A glycine sits midway along one helix of our target, a DUF4145 domain-containing protein from Streptomyces. With no side chain, it leaves a low spot between glutamates on one hand and bulky hydrophobic residues on the other. A 94-residue minibinder is modelled against this surface.

Target sequence: VGYRSVVERIAKEKGAVGNSLYSKITSLGEQGVPGNIVDAFHEARVVGNDSVHDGLAYSREEIADIAELIGEAIFVLYVQPAERARMAAARAARRLAANASS

Starting binder: DDDDDDEDIAIVFSNPEIRRSIRRLLLLMLEVLKEHKLFTSDPVMIFIALQYLIHRLRLEFPHYSTEIKNALEAIYRRNKFSSFEEMVRVILSQ

In silico complex, binder last:
């Protein structure tokens, strides 16, 4: 349940399209999200469905593995672009400061 | 058993290269959290952030893989964090 909500929020923020969580996750792959990330989001979707619908128990290891994969997705989707943007801004600021000191 | 966790915590946090990487990753994630409000108080998101941190550190420091997992999971279990900001503060204070 919790993992499903996280994936739904990420999909919404990234502009995923579709009538179902399945189709929204698939659309992220079409937008260039790496296949391993798309697979992780589908695993999180399935886990959420199983725990709500069938009451299936997952081991602590399986829960941690899914969390790790979702974390990697967050890194790729949010953290990497922010880091690249910060590095680019730092380069621009250094050039600006060098010009201003003349 | 708890003593074993304390040893792993000491091993991990006495290594300056591991400490530096922990700080870099946590502060980067904190900045992203503040911009997107995805991680601040959701217990599921806090756990996800922990598992991601462990994963990245285990890749960077394979010789300390078990110690890293044990140490960070022990800190998580002991503290019952109510926010990601709290988790960052506690981990960096080790």
């Amino acid at each position: 349940v919790g993992y499903r909500s996280v994936v739904e929020r990420i999909a919404k923020e990234k502009g995923a399209v579709g009538n179902s969580l399945y189709s929204k996750i698939t659309s992220l792959g079409e937008q260039g999200v790496p296949g391993n990330i798309v697979d992780a989001f589908h695993e999180a979707r399935v886990v959420g469905n199983d725990s709500v619908h069938d009451g299936l128990a997952y081991s602590r290891e399986e829960i941690a593995d899914i969390a790790e994969l979702i974390g990697e997705a967050i890194f790729v989707l949010y953290v990497q672009p922010a880091e690249r943007a910060r590095m680019a801004a730092a380069r621009a600021a250094r050039r600006l400061a060098a010009n201003a000191s003349s | 058993d708890d003593d074993d966790d304390d040893e792993d915590i000491a091993i991990v946090f006495s290594n300056p290269e591991i400490r530096r990487s922990i700080r870099r990753l946590l502060l980067l994630m904190l900045e992203v959290l503040k911009e997107h409000k995805l991680f601040t108080s959701d217990p599921v998101m806090i756990f996800i952030a922990l598992q991601y941190l462990i994963h990245r550190l285990r890749l960077e420091f394979p010789h300390y893989s078990t110690e890293i997992k044990n140490a960070l999971e022990a800190i998580y279990r002991r503290n019952k964090f109510s926010s990601f900001e709290e988790m960052v503060r506690v981990i960096l204070s080790q």

The binder's helix 3 runs across that glycine, G71, and also reaches Y3 and V6 near the target's N terminus. Binder helix 2 covers target Y78 and V79. Each candidate is made from the current lead, initially the starting binder, and compared with it. Every structure here, and every gain, loss or tie, is a computational estimate rather than a measurement.

## Candidate 1: F39P

F39P leaves predicted binding about the same. In the loop between binder helices 2 and 3, phenylalanine rests against target I74, whereas proline only grazes target R9. The ring's contact appears dispensable here, but the swap offers no advantage and is not kept.

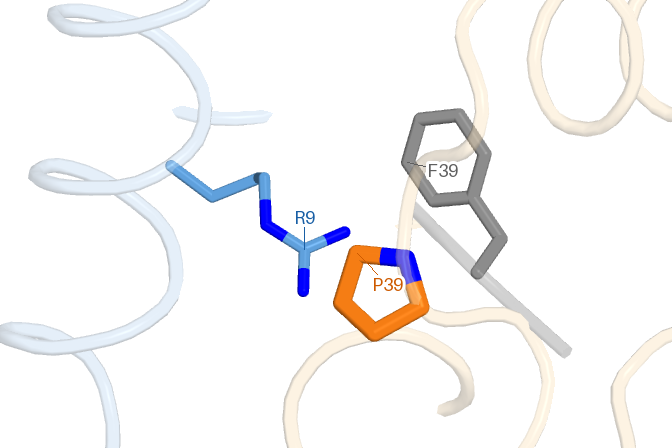
F39P near target R9, with the old binder laid onto the new pose, the old side chain gray, the new one orange and the target residue blue. The close-ups each come from a single predicted structure, whose polar contacts are dashed; some don't hold up in repeat predictions, and the text doesn't count them.

## Candidate 2: Q51R+R77E

Q51R+R77E makes no appreciable difference to the modelled interaction. On binder helix 3, R51 keeps glutamine's contacts with target A64 and A67 but loses E68, despite their opposite charges. Binder position 77, on helix 4, has no lasting target contact before or after. The starting binder stays.

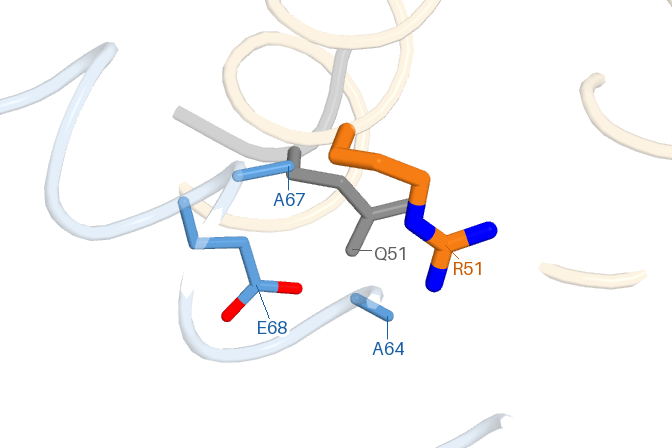
Q51R beside target A64, A67 and E68.

## Candidate 3: V32A

With V32A, the binder is predicted to bind far more tightly. Both valine and alanine at this helix 2 position lie against target Y78 and V79, so the contacts alone do not explain the gain. Perhaps the smaller side chain lets the helices fit together more comfortably, and alanine also generally favors a helix more than valine does. This becomes the current lead.

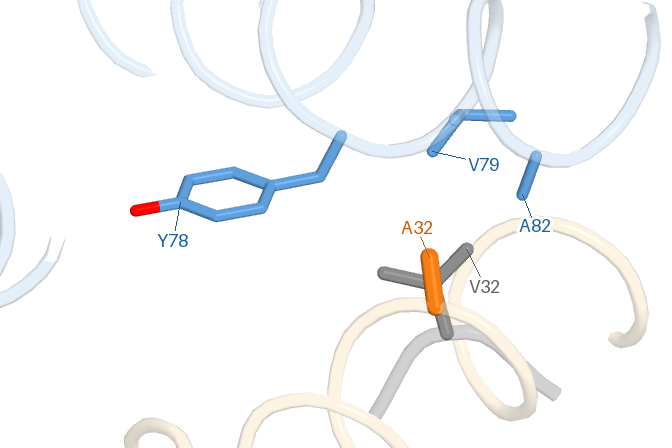
V32A with target Y78, V79 and A82.

## Candidate 4: R56L

R56L brings a large predicted loss. The arginine, on binder helix 3, only brushes target F75, and with leucine the binder cannot be placed reliably. A hydrophobic residue might seem a natural neighbor for phenylalanine, and so faint an original contact does not account for the result.

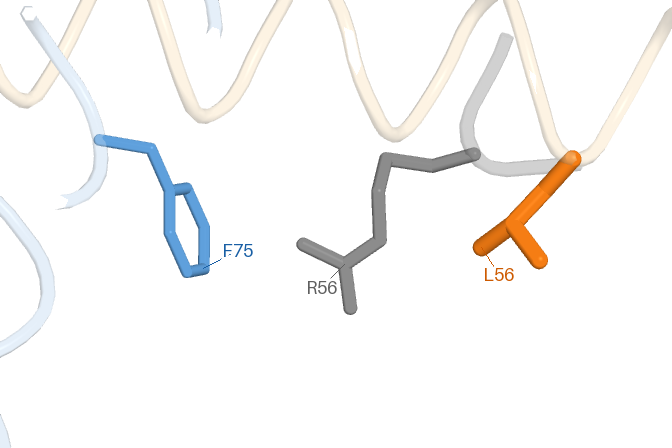
R56L near target F75, with the variant laid onto the earlier design's pose.

## Candidate 5: I48Q

The modelled interaction gets much weaker with I48Q. From helix 3, isoleucine nestles among target Y3, V6, A67 and I70. Glutamine loses A67 and the binder shifts, with its A32 and L38 both leaving target Y78. A polar amide is probably a poor match for this largely hydrophobic patch.

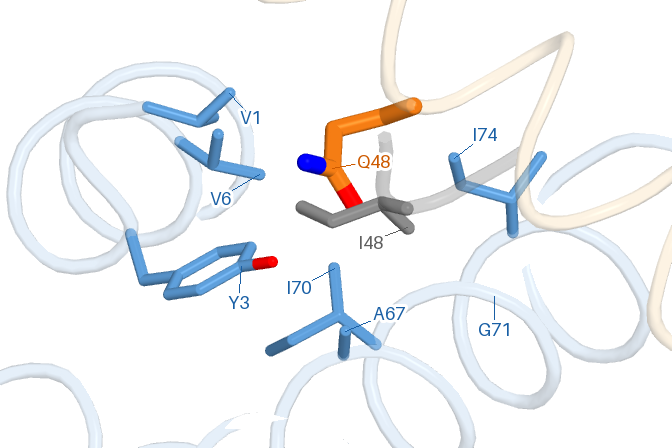
I48Q among target residues including Y3, V6, A67 and I70.

## Candidate 6: Q51F

The Q51F variant is predicted to bind more weakly. In the current lead, glutamine touches target A64 and A67, while phenylalanine keeps only A64. Since arginine is tolerated in candidate 2, this spot may suit a flexible, polar side chain better than a rigid ring.

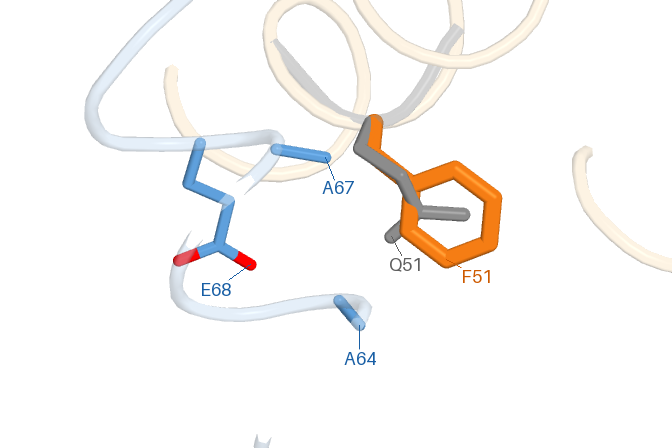
Q51F alongside target A64, A67 and E68.

## Candidate 7: Y52G

Y52G is predicted to be roughly neutral. The helix 3 tyrosine covers target G71, E72 and F75 and hydrogen bonds to E72, whereas glycine hardly reaches them. New contacts may compensate: binder L25 and M29 meet target F75, and binder H55 meets target E72. The current lead keeps its tyrosine.

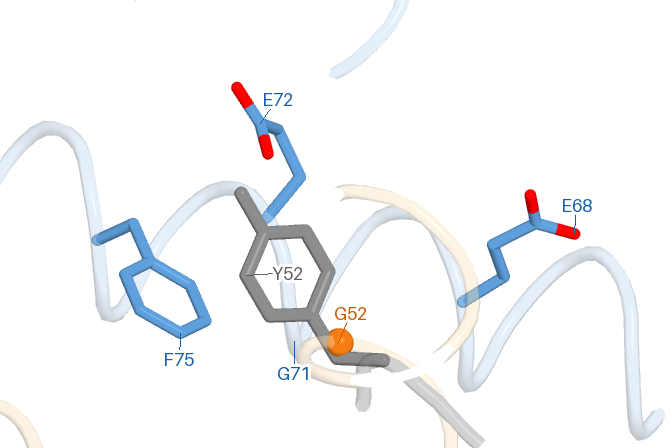
Y52G opposite target E68, G71, E72 and F75.

## Candidate 8: L38R+Y52Q

L38R+Y52Q gives a predicted loss. In the binder's loop, L38 leans on target Y78, but arginine lies against target R9 instead, bringing two positive charges together. Binder Q52 retains tyrosine's neighbors and hydrogen bonds to the backbone of target E72. Charge repulsion is plausible, though this pair alone cannot show which substitution is responsible.

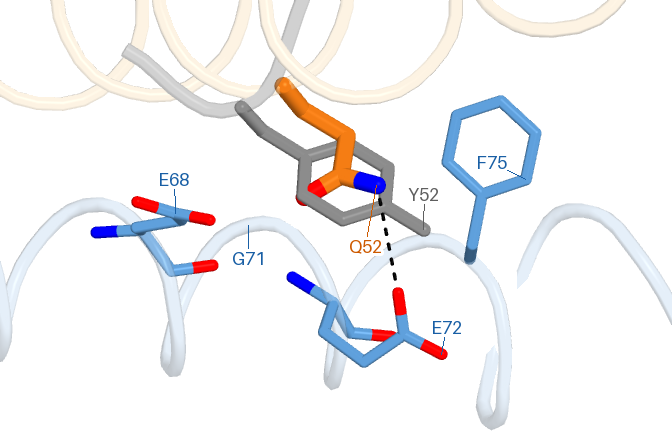
Y52Q with target E68, G71, E72 and F75.

## Candidate 9: L33I+R56V

With L33I+R56V, predicted binding is far weaker. Beforehand, binder L33 on helix 2 just skims target I74, as binder R56 does target F75. Afterward there is no dependable model of the complex. The resemblance to candidate 4 casts suspicion on removing the arginine, but L33I could also contribute.

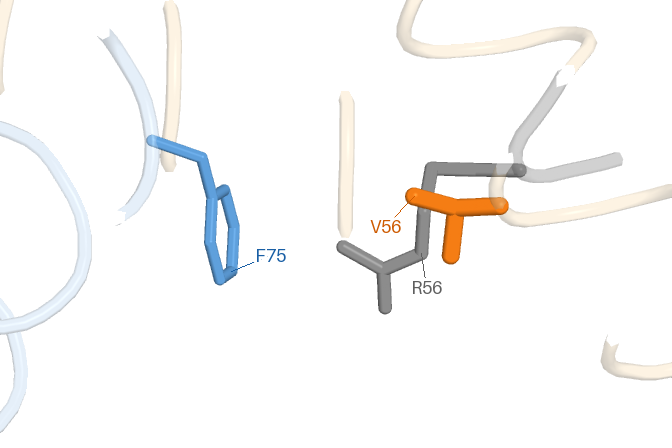
R56V near target F75.

## Candidate 10: Y52Q

Y52Q alone weakens the modelled interaction. Glutamine again contacts target G71, E72 and F75 and bonds to the E72 backbone, while binder F47 loses target I63 and binder Q51 loses target A64. Those contacts also vanish with the neutral Y52G, so they are an incomplete explanation. Still, candidate 8's loss need not come from L38R.

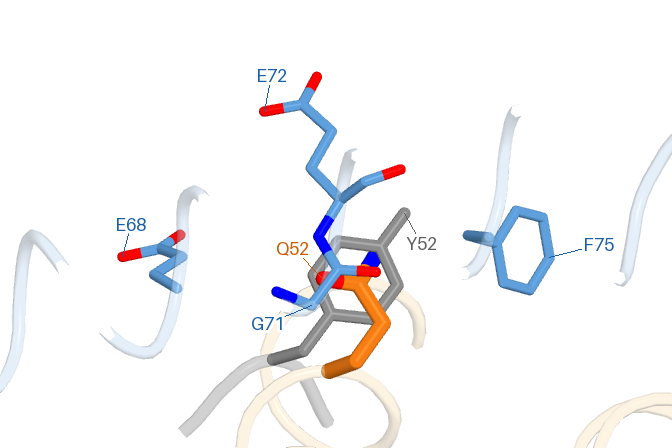
Y52Q facing target E68, G71, E72 and F75.

## Candidate 11: F47N

F47N produces a large predicted loss. The phenylalanine on helix 3 spreads over target I63, A64 and A67. Asparagine gives up that coverage for a hydrogen bond to target Y3, apparently a poor trade for burying a nonpolar surface.

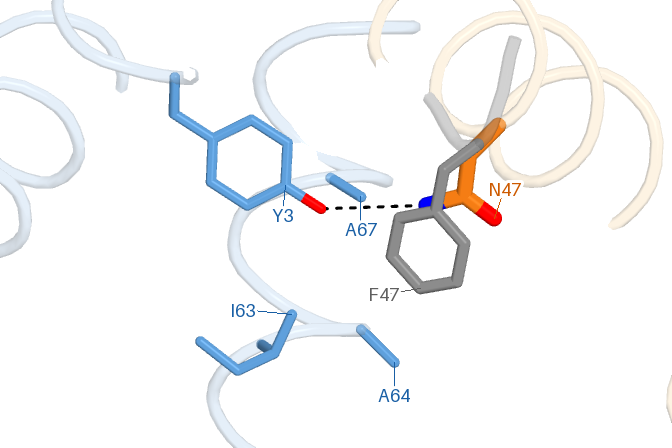
F47N with target Y3, I63, A64 and A67.

## Candidate 12: E35L

The E35L variant is expected to bind more weakly. Glutamate and leucine at this helix 2 position both make only glancing contact with target A82. The substitution removes a charge from the edge of the interface, but the contacts offer no clear cause for the loss.

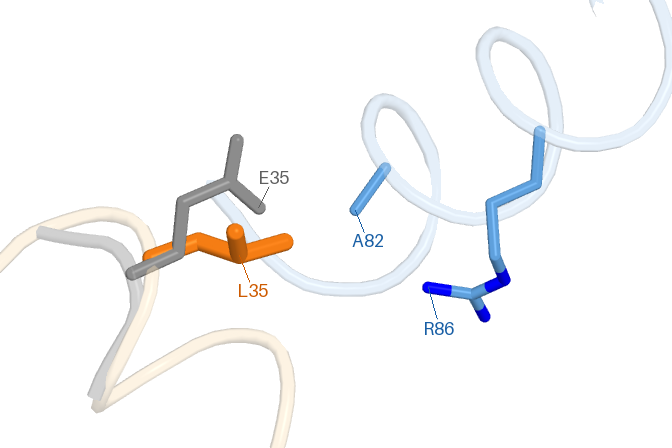
E35L near target A82 and R86.

## Candidate 13: F47Q

F47Q makes the modelled interaction much weaker. Glutamine scarcely reaches target I63 and A67, which the ring covers along with A64, and binder A32 and L38 lose target Y78. Two amides of different lengths now fare similarly, suggesting that this patch needs hydrophobic bulk.

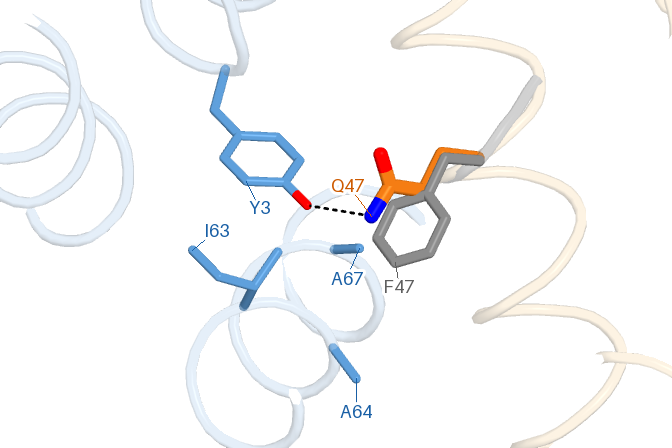
F47Q beside target Y3, I63, A64 and A67.

## Candidate 14: M29F+A49M

M29F+A49M is predicted to bind more tightly. On binder helix 2, M29 only grazes target V79, whereas F29 settles against I74, F75 and V79. On helix 3, binder A49 has no steady partner, but M49 reaches target I74. Binder L33 also picks up target Y78. Fuller coverage of this hydrophobic stretch probably helps, though neither substitution can be credited alone. Both join V32A in the current lead.

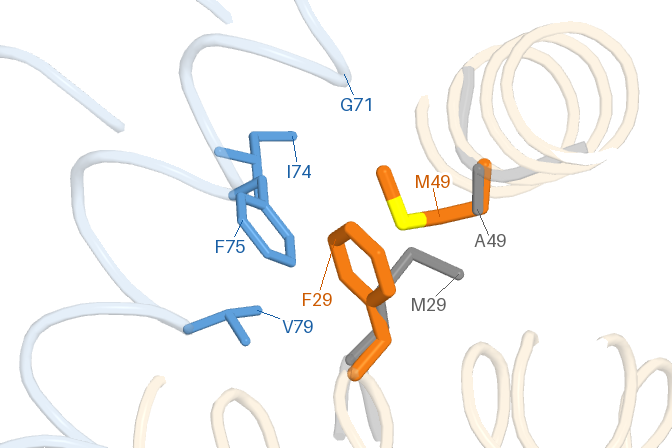
M29F+A49M with target G71, I74, F75 and V79.

## Candidate 15: F29L

Predicted binding holds about steady with F29L. Leucine makes only light contact with target F75 and V79, in place of the ring's packing against both and I74. The ring therefore seems optional with binder M49 present, although this does not test A49M by itself. The current lead retains F29.

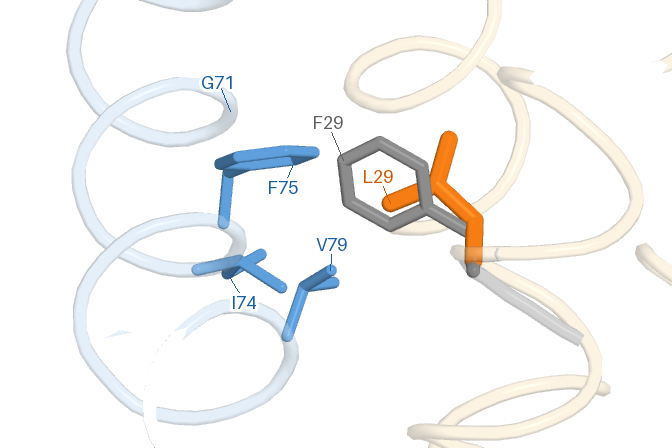
F29L near target G71, I74, F75 and V79.

## Candidate 16: I48A+Y52E

I48A+Y52E results in a predicted loss. Binder A48 still touches target A67 and I70 but no longer reaches Y3 or V6. Binder E52 keeps target G71 and F75 and hydrogen bonds to the E72 backbone, yet brings negative charge near target E68 and E72. Lost packing, repulsion or both could be responsible.

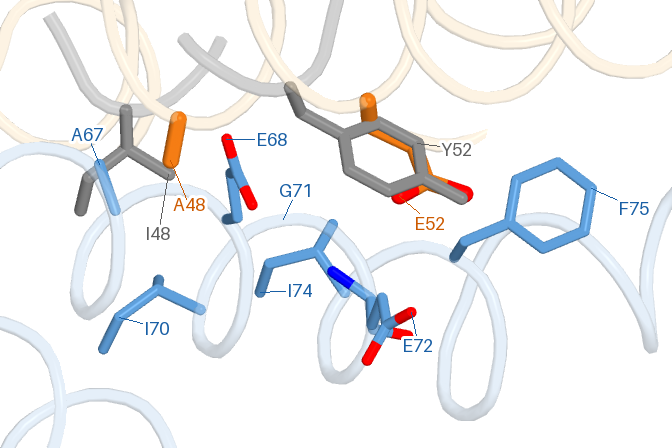
I48A+Y52E with target residues including A67, I70, G71, E72 and F75.

## Candidate 17: Y52G

Y52G, now made alongside F29 and M49, strengthens the modelled interaction. Tyrosine's packing on target G71, E72 and F75 shrinks to a faint touch on G71. Elsewhere, binder E31 gains a salt bridge to target R86, the backbone of binder K37 hydrogen bonds to target R9, and binder F47 meets target A64. Some contacts go, including a salt bridge from binder D42 to target R9.

Removing the ring may let the binder settle differently once positions 29 and 49 are larger, which would fit the neutral result in candidate 7. This becomes the current lead.

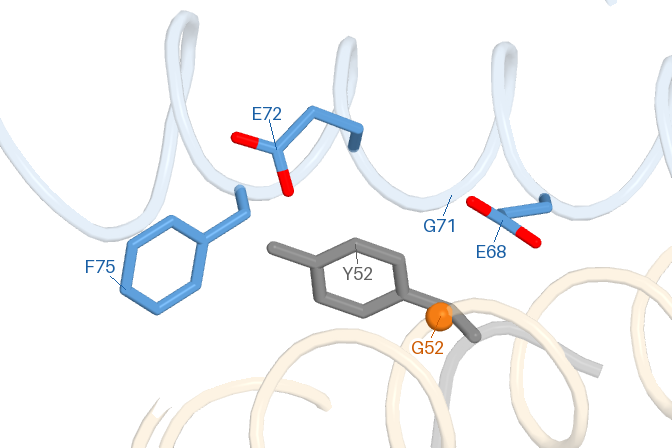
Y52G across from target E68, G71, E72 and F75.

## Candidate 18: R56L

On this background, R56L is predicted to bind far more weakly. Arginine now forms a salt bridge with target E72 and lies against F75. Leucine preserves only the F75 contact, and binder K37 loses its backbone bond to target R9. The missing charge pair probably matters here, but it cannot be the whole story, since candidate 4 suffers without such a bridge to lose.

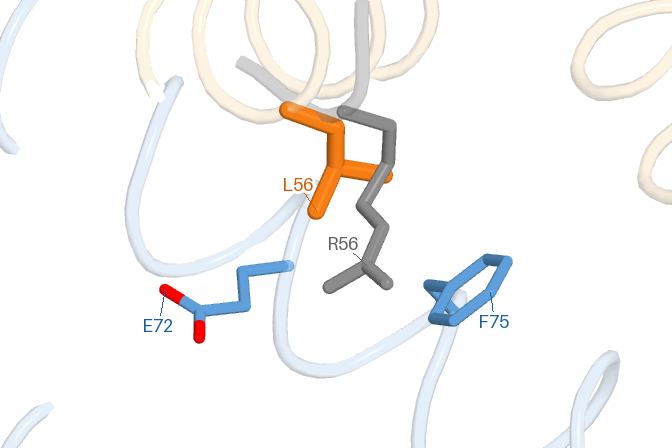
R56L beside target E72 and F75.

## What this target wants

The best design overall is candidate 17, which carries M29F+V32A+A49M+Y52G. It is predicted to bind far more tightly than the starting binder, and its interface is modelled with confidence.

Final binder: DDDDDDEDIAIVFSNPEIRRSIRRLLLLFLEALKEHKLFTSDPVMIFIMLQGLIHRLRLEFPHYSTEIKNALEAIYRRNKFSSFEEMVRVILSQ

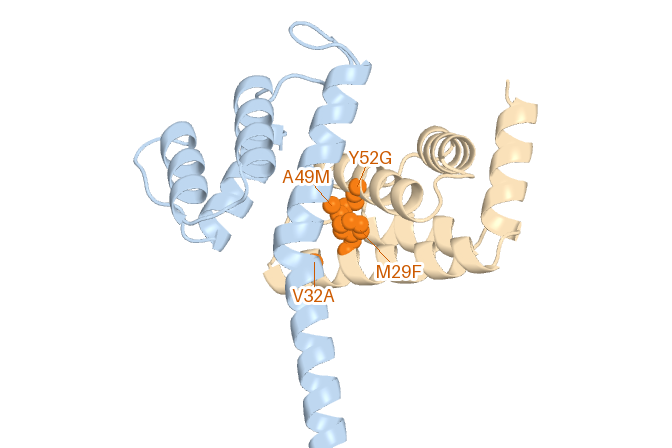
The final complex, with the target pale blue, the binder pale orange and side chains that differ from the start as orange spheres.

The predictions favor substantial hydrophobic side chains on binder helix 3: F47 over target A64 and A67, and I48 among target Y3, V6, A67 and I70. They also favor the binder pair F29 and M49 around target I74, with leucine an acceptable alternative at 29. Other binder positions do better small, with alanine at 32 and, once that pair is present, glycine at 52 opposite target G71.

Around this core, the predictions favor keeping binder R56 beside target E72 and F75, glutamate at binder position 35, and a flexible polar residue at 51. They argue against giving the binder amides at 47, 48 or 52, phenylalanine at 51, or leucine at 35 or 56.